# Notes on a nanobody facing a loop tryptophan of a DUF3768 protein

The most distinctive residue at this site is a tryptophan, held out on a loop of the target, a DUF3768 domain-containing protein from Alphaproteobacteria. The binder is a nanobody, numbered sequentially along its chain. Nothing here was tested at the bench: structures and binding effects alike are a model's predictions.

Target sequence: MSGLWELEHVFDAAHCHQCQGTTKLDWVPSQALQNRRVRALNDRFRTKGLGNGTVTLTQGVQEAGQAFILATIYAVRTFSDFSEDNDPWGEHDFGAVEIDGQKVFWKLDYYDPSLEQGSENPANDALTHRVLTIMLASEY

Starting nanobody sequence: QVQLVESGGGLVQAEGSLRLSCLVSGDIFSFATVGWYRQAPGKQREFVARIRSAGETRYADSVRGRFTISKDNSKKTLYLQMGSLQPEDTAVYYCRLVSPSSYWGQGTQVTVSS

Co-folded model of the target and the binder:
């Protein structure tokens, strides 16, 4: 039952000192829970192609040819070398791979559904369009 | 290589405001996740705020509502607007390019007097 993990939510407490009253508070997710939800959505999109999102290849990646592109997409989809140094929030939102001696970066960004600004809540897939960008390190 | 240069630190009275700037070299700035960290004497460096290329922001709980992170891609500059400053905000503030590769600035001192 989903209720067991609700213990990770944090109350947003409101207390009236003058009236000595208590108000019923909404549950809010802890930062750790939010990070795990974002990670699950990121992983689902990156590894399975499911969810609202777009994959973008930069010019350098496109110019490297179809074999390089396919190898790179496979490496990005199977990437699992996350650490505190490269993934400090545990979101699985960027990484680096090496293909044919070329260092390649990938990253996820979270936009609103109309692609006008950043997502209001990346843990909510209905409010988020994910963009996975794959680029050569040498391009930047 | 990427270089980050902070400015805007200084001495400010409690409840005051200060705006930090960080100039980031290189075209990667517009695609990068960039942020601010701080380290008070004798404490671990801690996260303050970050902004992704699409504009999504995140703040540490201790600064939420008081600090605002923003950036200007045309100037390759990251900002931190700090309001309602308290002595506990006294620290060296570091600009950081977080992803796709990690780079740190040299830091700028912020001192909040009571």
């Amino acid at each position: 039952m989903s209720g067991l993990w609700e213990l990770e939510h944090v109350f947003d407490a409101a207390h009236c000192h003058q009236c000595q009253g208590t108000t019923k508070l909404d549950w809010v997710p802890s930062q750790a829970l939010q990070n795990r939800r974002v990670r699950a959505l990121n992983d689902r999109f990156r590894t399975k192609g499911l969810g609202n999102g777009t994959v973008t290849l930069t010019q350098g990646v496109q110019e490297a040819g179809q074999a390089f592109i396919l190898a790179t997409i496979y490496a990005v989809r199977t990437f699992s070398d996350f650490s505190e140094d490269n993934d400090p929030w545990g979101e699985h939102d960027f990484g680096a791979v090496e293909i044919d001696g070329q260092k390649v970066f990938w990253k996820l960004d979270y936009y609103d559904p109309s692609l006008e600004q950043g997502s209001e809540n990346p843990a909510n897939d209905a409010l988020t369009h994910r963009v996975l960008t794959i680029m050569l390190a040498s391009e930047y | 290589q990427v270089q980050l240069v902070e400015s805007g630190g200084g001495l400010v009275q409690a409840e005051g405001s200060l705006r930090l700037s960080c100039l980031v070299s290189g075209d990667i700035f517009s695609f990068a996740t960039v942020g601010w960290y701080r380290q008070a004497p004798g404490k671990q460096r801690e996260f303050v705020a970050r902004i992704r290329s699409a504009g999504e922001t995140r703040y540490a709980d201790s600064v939420r509502g008081r600090f605002t992170i923003s950036k200007d891609n045309s100037k390759k500059t990251l900002y931190l607007q700090m309001g309602s400053l308290q002595p506990e905000d006294t620290a060296v503030y570091y600009c950081r390019l977080v992803s796709p590769s990690s780079y740190w600035g040299q830091g700028t001192q912020v001192t909040v007097s009571s």

The tryptophan is W89. In the starting model, the binder's F47, R50 and V98 rest against it. Beside it lies a charged stretch of the target: E91, D93 and D109 are acidic, and K107 is the lone base among them. Binder residues R50, R52 and R58 form salt bridges with E91, and R52 also reaches D93. Farther along are the target's aromatics Y110, Y111 and Y140, and a greasy patch, F94 and F105, which meets CDR3.

Each design adds its edits to the best design so far, the incumbent. A design predicted to bind better takes its place.

## CDR2 on the acidic strands, CDR1 at Y140

In the R52->I, A54->L variant, the predicted bond with the target is far weaker than in the incumbent. Both residues sit in CDR2. R52 has salt bridges with the target's E91 and D93, while A54 touches Y111 and pairs backbone to backbone with G118. The model finds no credible placement for the edited binder, so there are no new contacts to read. A likely factor is charge: isoleucine cannot answer two acids as arginine does. The leucine's share stays unknown, and the incumbent stands.

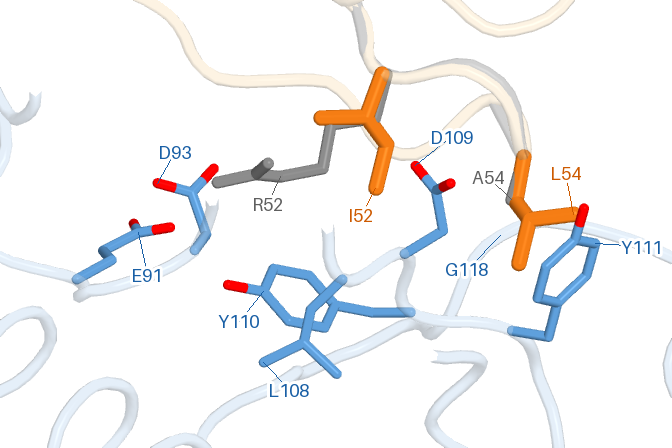
Close-up of R52->I and A54->L laid onto the earlier design's pose, with the old side chains gray, the new ones orange and target residues including E91, D93, Y111 and G118 blue. Only one of the repeated predictions is pictured each time, with dashes for its possible hydrogen bonds; the text goes by what most predictions agree on, which may be fewer bonds.

When I28->T is introduced, the modelled complex with the target is tighter. Residue 28 is in CDR1, and the threonine still touches the target's Y140, as the isoleucine did. The differences lie elsewhere: the binder's T33 now meets W89, the backbone of Y59 bonds to Q31, and R96 forms a salt bridge with E84. These gains may account for the result, though the contact at 28 itself does not explain it. I28->T is carried forward in the new incumbent.

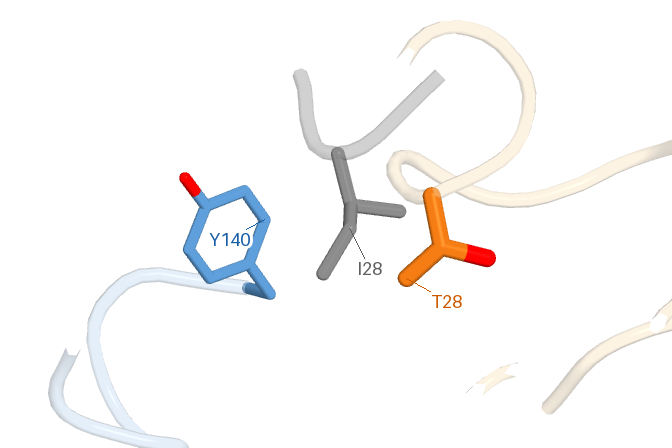
Close-up of I28->T beside the target's Y140.

Incorporating S53->D is predicted to reduce affinity sharply. S53, in CDR2, hydrogen-bonds to the target's K107 and D109. The aspartate gains a salt bridge with K107 but brings its negative charge close to D109, and the whole pose shifts. R50 loses its salt bridge with E91, and F47 leaves W89. Repulsion between the two acids probably outweighs the attraction to the lysine. The incumbent stays.

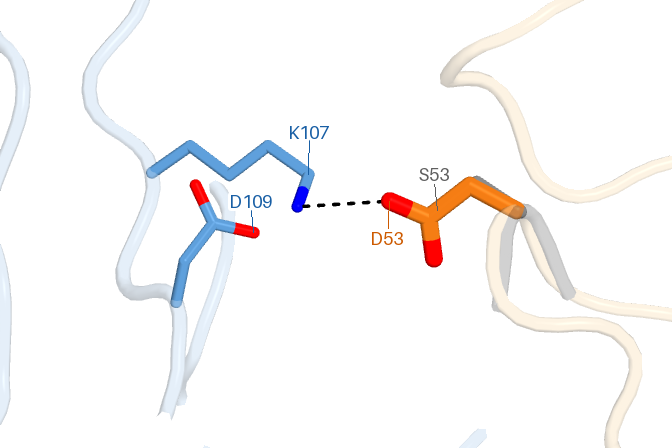
Close-up of S53->D near the target's K107 and D109, with the old binder laid onto the new pose.

## The CDR3 tip at D85, and CDR2 at Y111

Flagging S101->I: by prediction, probably looser than the incumbent. S101, near the end of CDR3, only grazes the target's D85. Isoleucine makes no lasting contact there, and the neighbouring S102 loses its backbone pairing with D85. The binder's R64 does pick up a salt bridge with D12. A greasy side chain has little to offer an acid, which probably contributes. The edit is dropped.

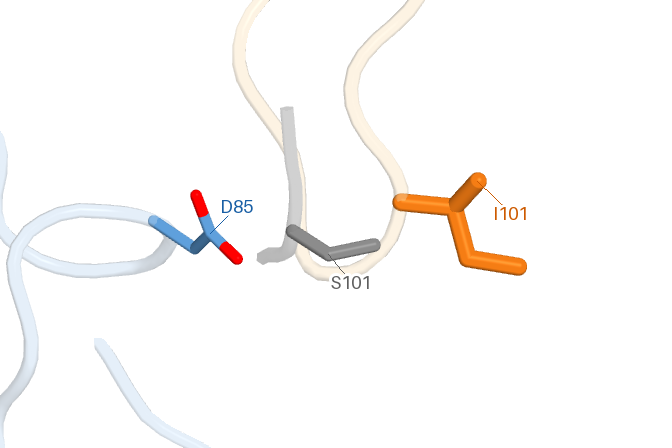
Close-up of S101->I near the target's D85.

Comment attached to A54->P with S101->N: in the model, the pair seems to help binding. P54 still rests on the target's Y111 and now touches G118 too, though the backbone pairing with G118 is gone. N101 hydrogen-bonds to D85, which S101 did not. R52 gains a salt bridge with D109 but also comes near the like-charged K107. The amide of asparagine suits an acidic partner, a plausible part of the gain, but the two edits were not tried apart. Both are carried forward.

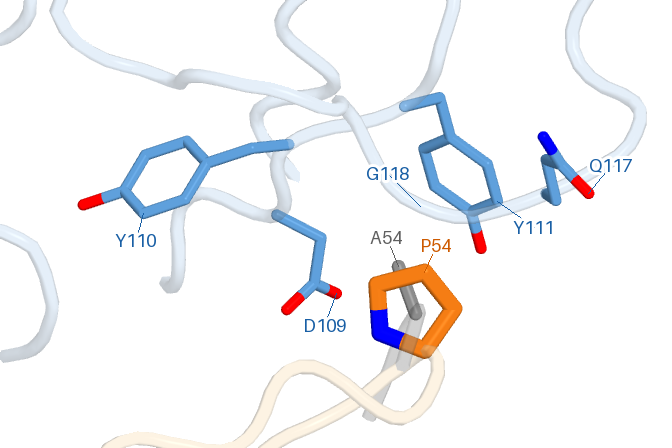
Close-up of A54->P near the target's D109, Y110, Y111, Q117 and G118.

## R52 among the acids, CDR3 on W89 and the greasy patch

In the R52->H, P100->V variant, the predicted bond with the target is weaker than in the incumbent. R52 now has salt bridges with the target's E91, D93 and D109, and its side chain also bonds to the backbone of L108. H52 keeps only a hydrogen bond to D93 and its contact with Y110. In CDR3, V100 still touches F94 and F105 but leaves G95 and A96. The thinner set of polar contacts at 52 may be the cost, though this design cannot separate the edits. The incumbent stays.

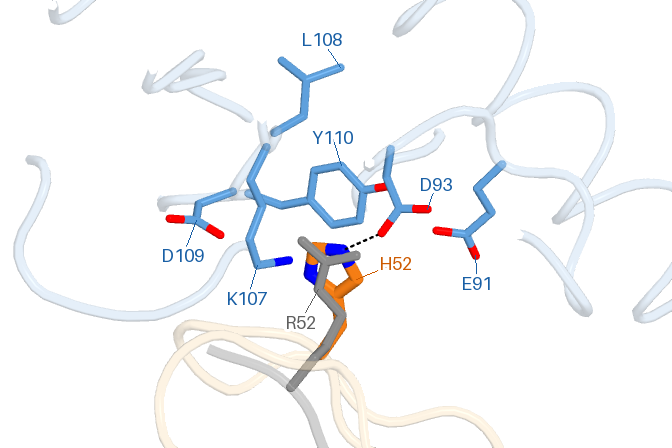
Close-up of R52->H among the target's E91, D93, K107, L108, D109 and Y110.

When V98->P is introduced, the modelled complex with the target is much weaker. V98, in CDR3, lies against the target's N86, P88 and W89; the proline keeps P88 and W89 but loses N86. The larger change is in CDR1, where F31 comes away from both F94 and F105. Losing that aromatic contact probably matters more than the small change at 98. The edit is not kept.

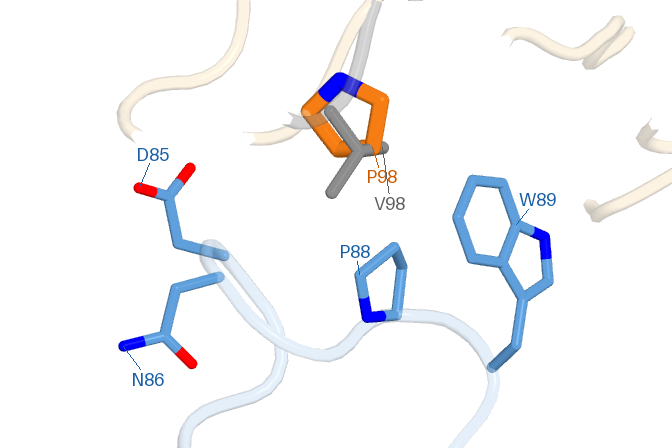
Close-up of V98->P near the target's D85, N86, P88 and W89.

Incorporating P100->V is predicted not to alter affinity noticeably. This is the CDR3 half of the earlier pair, now alone. V100 again keeps F94 and F105 while giving up G95 and A96. R52 loses its salt bridge with E91, and P54 gains contact with Y110. Valine is also compact and nonpolar, which may be why the greasy patch accepts it. The incumbent stays, with P100 in place.

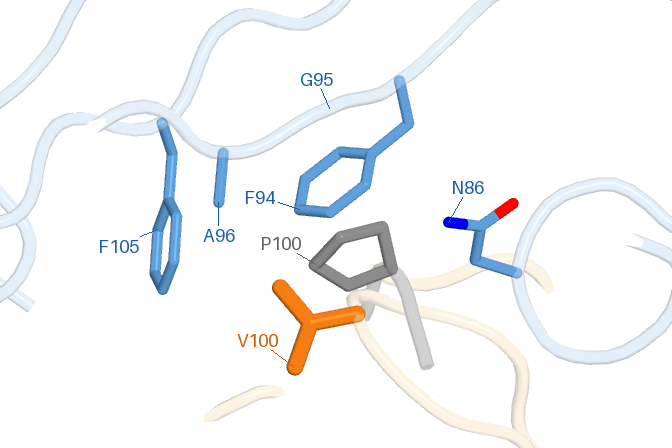
Close-up of P100->V near the target's N86, F94, G95, A96 and F105.

## CDR2 along K107 to Y111

Flagging S53->M: by prediction, probably looser than the incumbent. The serine's hydrogen bonds to the target's K107 and D109 disappear, and the methionine lies against Y111 instead. P54 loses its own contact with Y111, and R52 loses its salt bridge with E91. A long nonpolar side chain cannot replace hydrogen bonds to charged partners, a reasonable account of the drop. The serine stays.

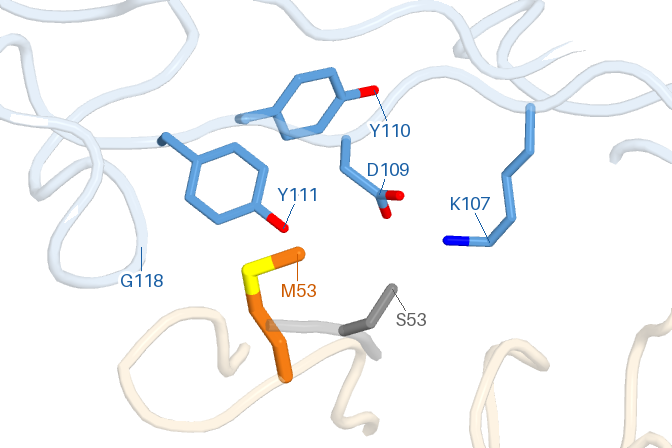
Close-up of S53->M near the target's K107, D109, Y110, Y111 and G118.

Comment attached to R52->L: in the model, it seems to hurt binding badly. The arginine's salt bridges reach three target acids, E91, D93 and D109. With leucine the model again offers no trustworthy placement, so the new contacts cannot be described. Leucine has neither charge nor hydrogen-bonding groups in its side chain, so those acids would probably go unanswered. The incumbent stays.

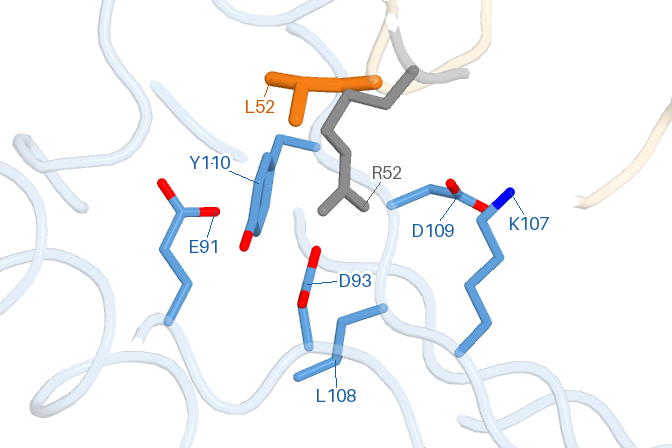
Close-up of R52->L among the target's E91, D93, K107, L108, D109 and Y110.

In the R52->H, R96->L variant, the predicted bond with the target is stronger than in the incumbent. H52 makes the same contacts as before, a hydrogen bond to D93 and a touch on Y110. In CDR3, R96 gives up its salt bridge with E84, and L96 rests on P88 and W89. F31 leaves F94 and F105, but its backbone now bonds to K107. A nonpolar side chain suits the face of W89, which may help, yet neither edit has been tried alone. Both are carried forward.

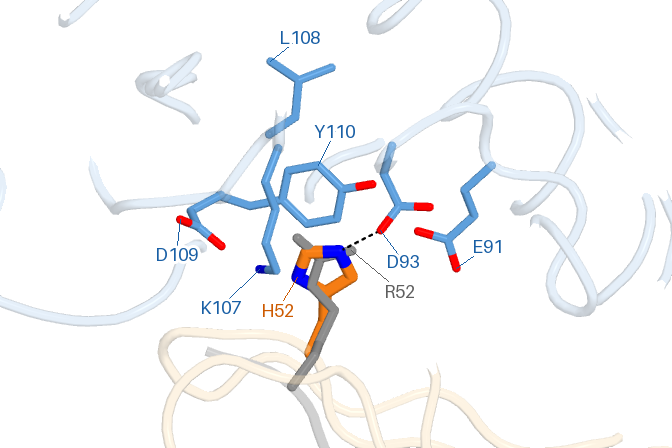
Close-up of R52->H with the target's E91, D93, K107, L108, D109 and Y110 drawn.

When S53->M is introduced on this new incumbent, the modelled complex with the target is much weaker. S53 had a hydrogen bond to the target's D109 and a backbone pairing with Y110. M53 loses both and lies against D109, Y110 and Y111, while P54 comes off Y111 and G118. As before, greasy bulk seems a poor exchange for polar contacts. The serine stays again.

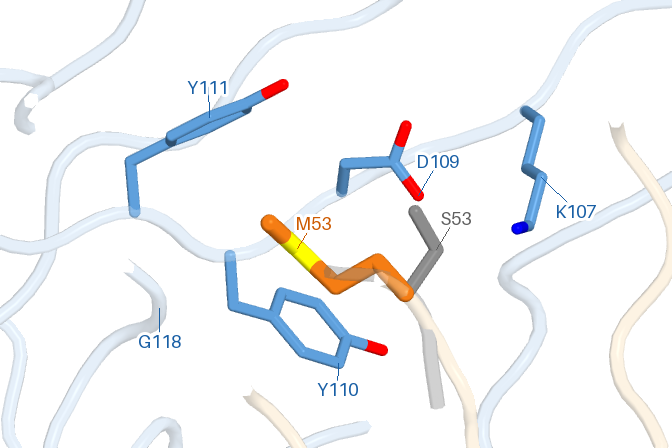
Close-up of S53->M on the later design, near the target's K107, D109, Y110, Y111 and G118.

## CDR1 by K107, CDR3 from W89 to F105

Incorporating A32->D is predicted to reduce affinity. A32, in CDR1, only brushes the target's Y140. The aspartate wins a salt bridge with K107, but the backbone of F31 loses its bond to that same lysine, and T28 leaves Y140. The new charge pair probably does not repay what is lost around it. The alanine stays.

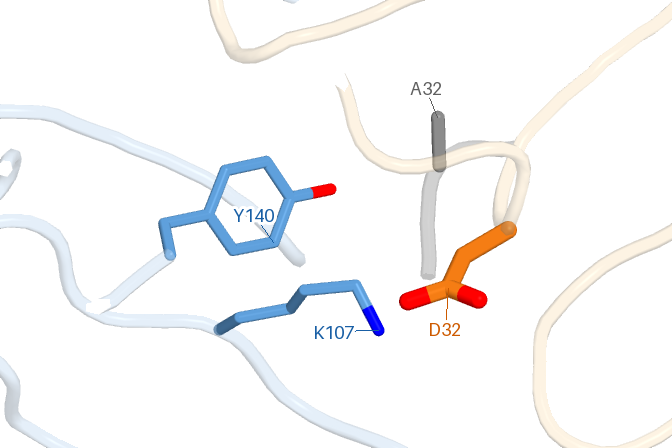
Close-up of A32->D near the target's K107 and Y140.

Flagging P100->I: by prediction, probably much looser than the incumbent. P100 touches the target's F94, G95 and F105; I100 keeps only F105. F31 moves onto F94 and F105, T28 leaves Y140, and D61 leaves V10. Isoleucine is bulkier than proline or valine, so it may crowd this patch. The proline stays.

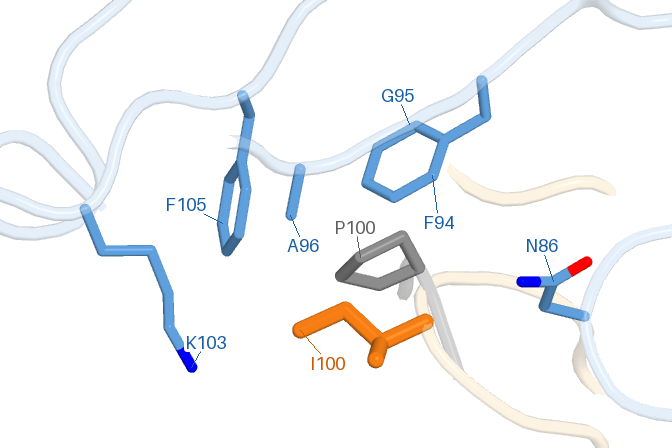
Close-up of P100->I near the target's N86, F94, G95, A96, K103 and F105.

Comment attached to V98->P, now on a design with H52 and L96: in the model, it seems to help binding. P98 keeps the target's P88 and W89, adds F94, and bonds through its backbone to Y140. T33 gains a hydrogen bond to K107, H52 gains one to E91, and F31 reaches T133. These added contacts plausibly explain the gain. The same edit did badly earlier, so its value appears to depend on its surroundings. It is carried forward.

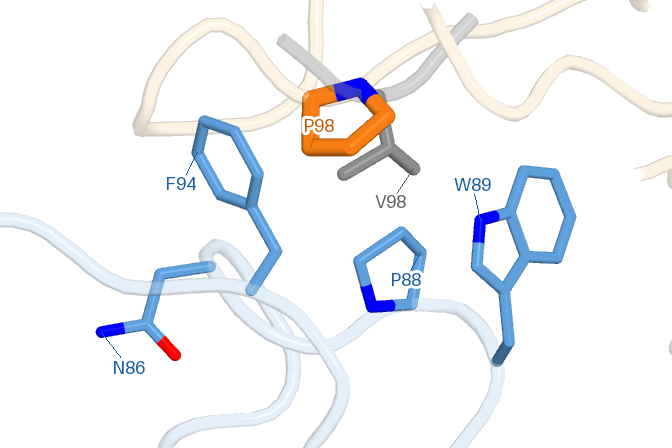
Close-up of V98->P near the target's N86, P88, W89 and F94.

In the S53->K, L96->W variant, the predicted bond with the target is far weaker than in the incumbent. S53 hydrogen-bonds to D109, and L96 rests on P88 and W89. The model gives no dependable pose for the pair, so their contacts are unknown. Both new side chains are much larger than the old ones, and crowding is a possible cause. The incumbent stays.

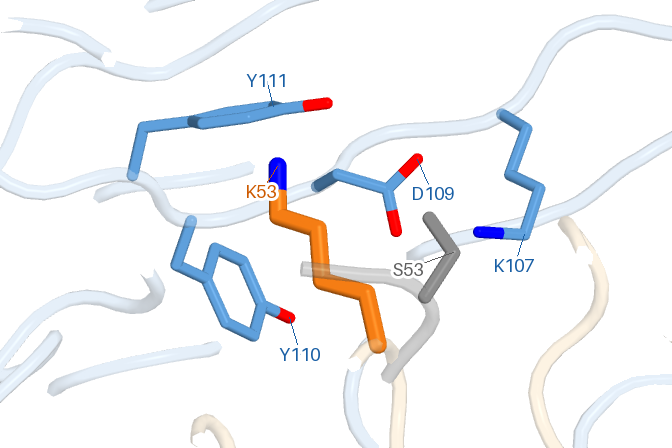
Close-up of S53->K laid onto the earlier design's pose, near the target's K107, D109, Y110 and Y111.

When T33->A and N101->F are introduced together, the modelled complex with the target is much weaker. A33 still touches W89 but loses the threonine's hydrogen bond to K107, and F101 still lies against D85. F31 loses its backbone bond to K107 and its contact with T133, and H52 loses its bond to E91. Alanine has no hydroxyl to offer K107, a likely part of the cost; the phenylalanine's share is unresolved. Neither edit is kept.

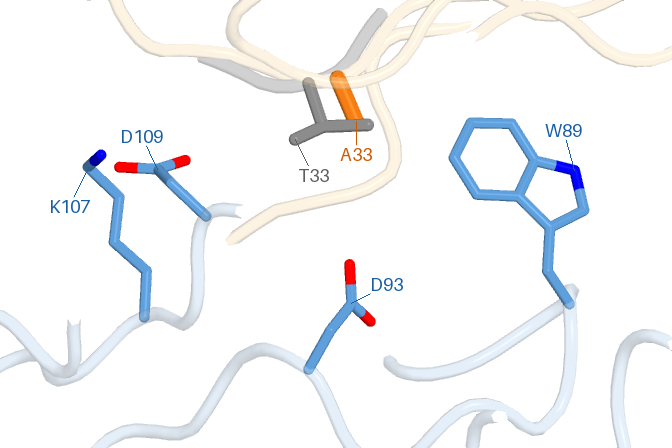
Close-up of T33->A near the target's W89, D93, K107 and D109.

## The whole interface

The best design overall is the one completed by V98->P. It carries I28->T, R52->H, A54->P, R96->L, V98->P and S101->N, and is predicted to bind far better than the starting nanobody.

Best design sequence: QVQLVESGGGLVQAEGSLRLSCLVSGDTFSFATVGWYRQAPGKQREFVARIHSPGETRYADSVRGRFTISKDNSKKTLYLQMGSLQPEDTAVYYCLLPSPNSYWGQGTQVTVSS

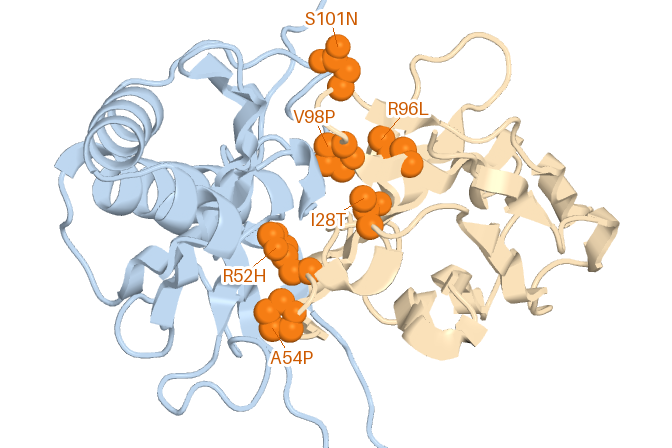
The whole complex, with the target pale blue, the binder pale orange and the side chains that differ from the start shown as orange spheres.

## What this target wants from a binder

The predictions favor a nonpolar cluster around W89, polar groups facing the acids, and little added bulk between them.

At W89, F47, L96 and P98 supply the nonpolar surface. Leucine at 96 arrived with R52->H, so its own worth is unproven, and proline at 98 helped only in the later setting. At 100, keep a compact nonpolar residue: proline serves, valine was neutral alone, and isoleucine did badly.

Facing E91, D93 and D109, position 52 needs a side chain that can form polar contacts. Arginine and histidine both appear in successful designs; leucine failed alone and isoleucine failed alongside A54->L. R50 and R58 hold salt bridges with E91 and were never varied.

Position 53 favors a small, neutral, polar serine. Aspartate and methionine both lost, as did lysine, though lysine came with L96->W. Beside it, proline at 54 fits against Y111 and G118, but its gain is shared with S101->N.

In CDR1, T28 touches Y140, and T33 is best kept for its bond to K107, with the caveat that its replacement was tested alongside N101->F. Avoid an acid at 32, even though it can reach K107. Near D85, asparagine at 101 looks suitable and isoleucine does not.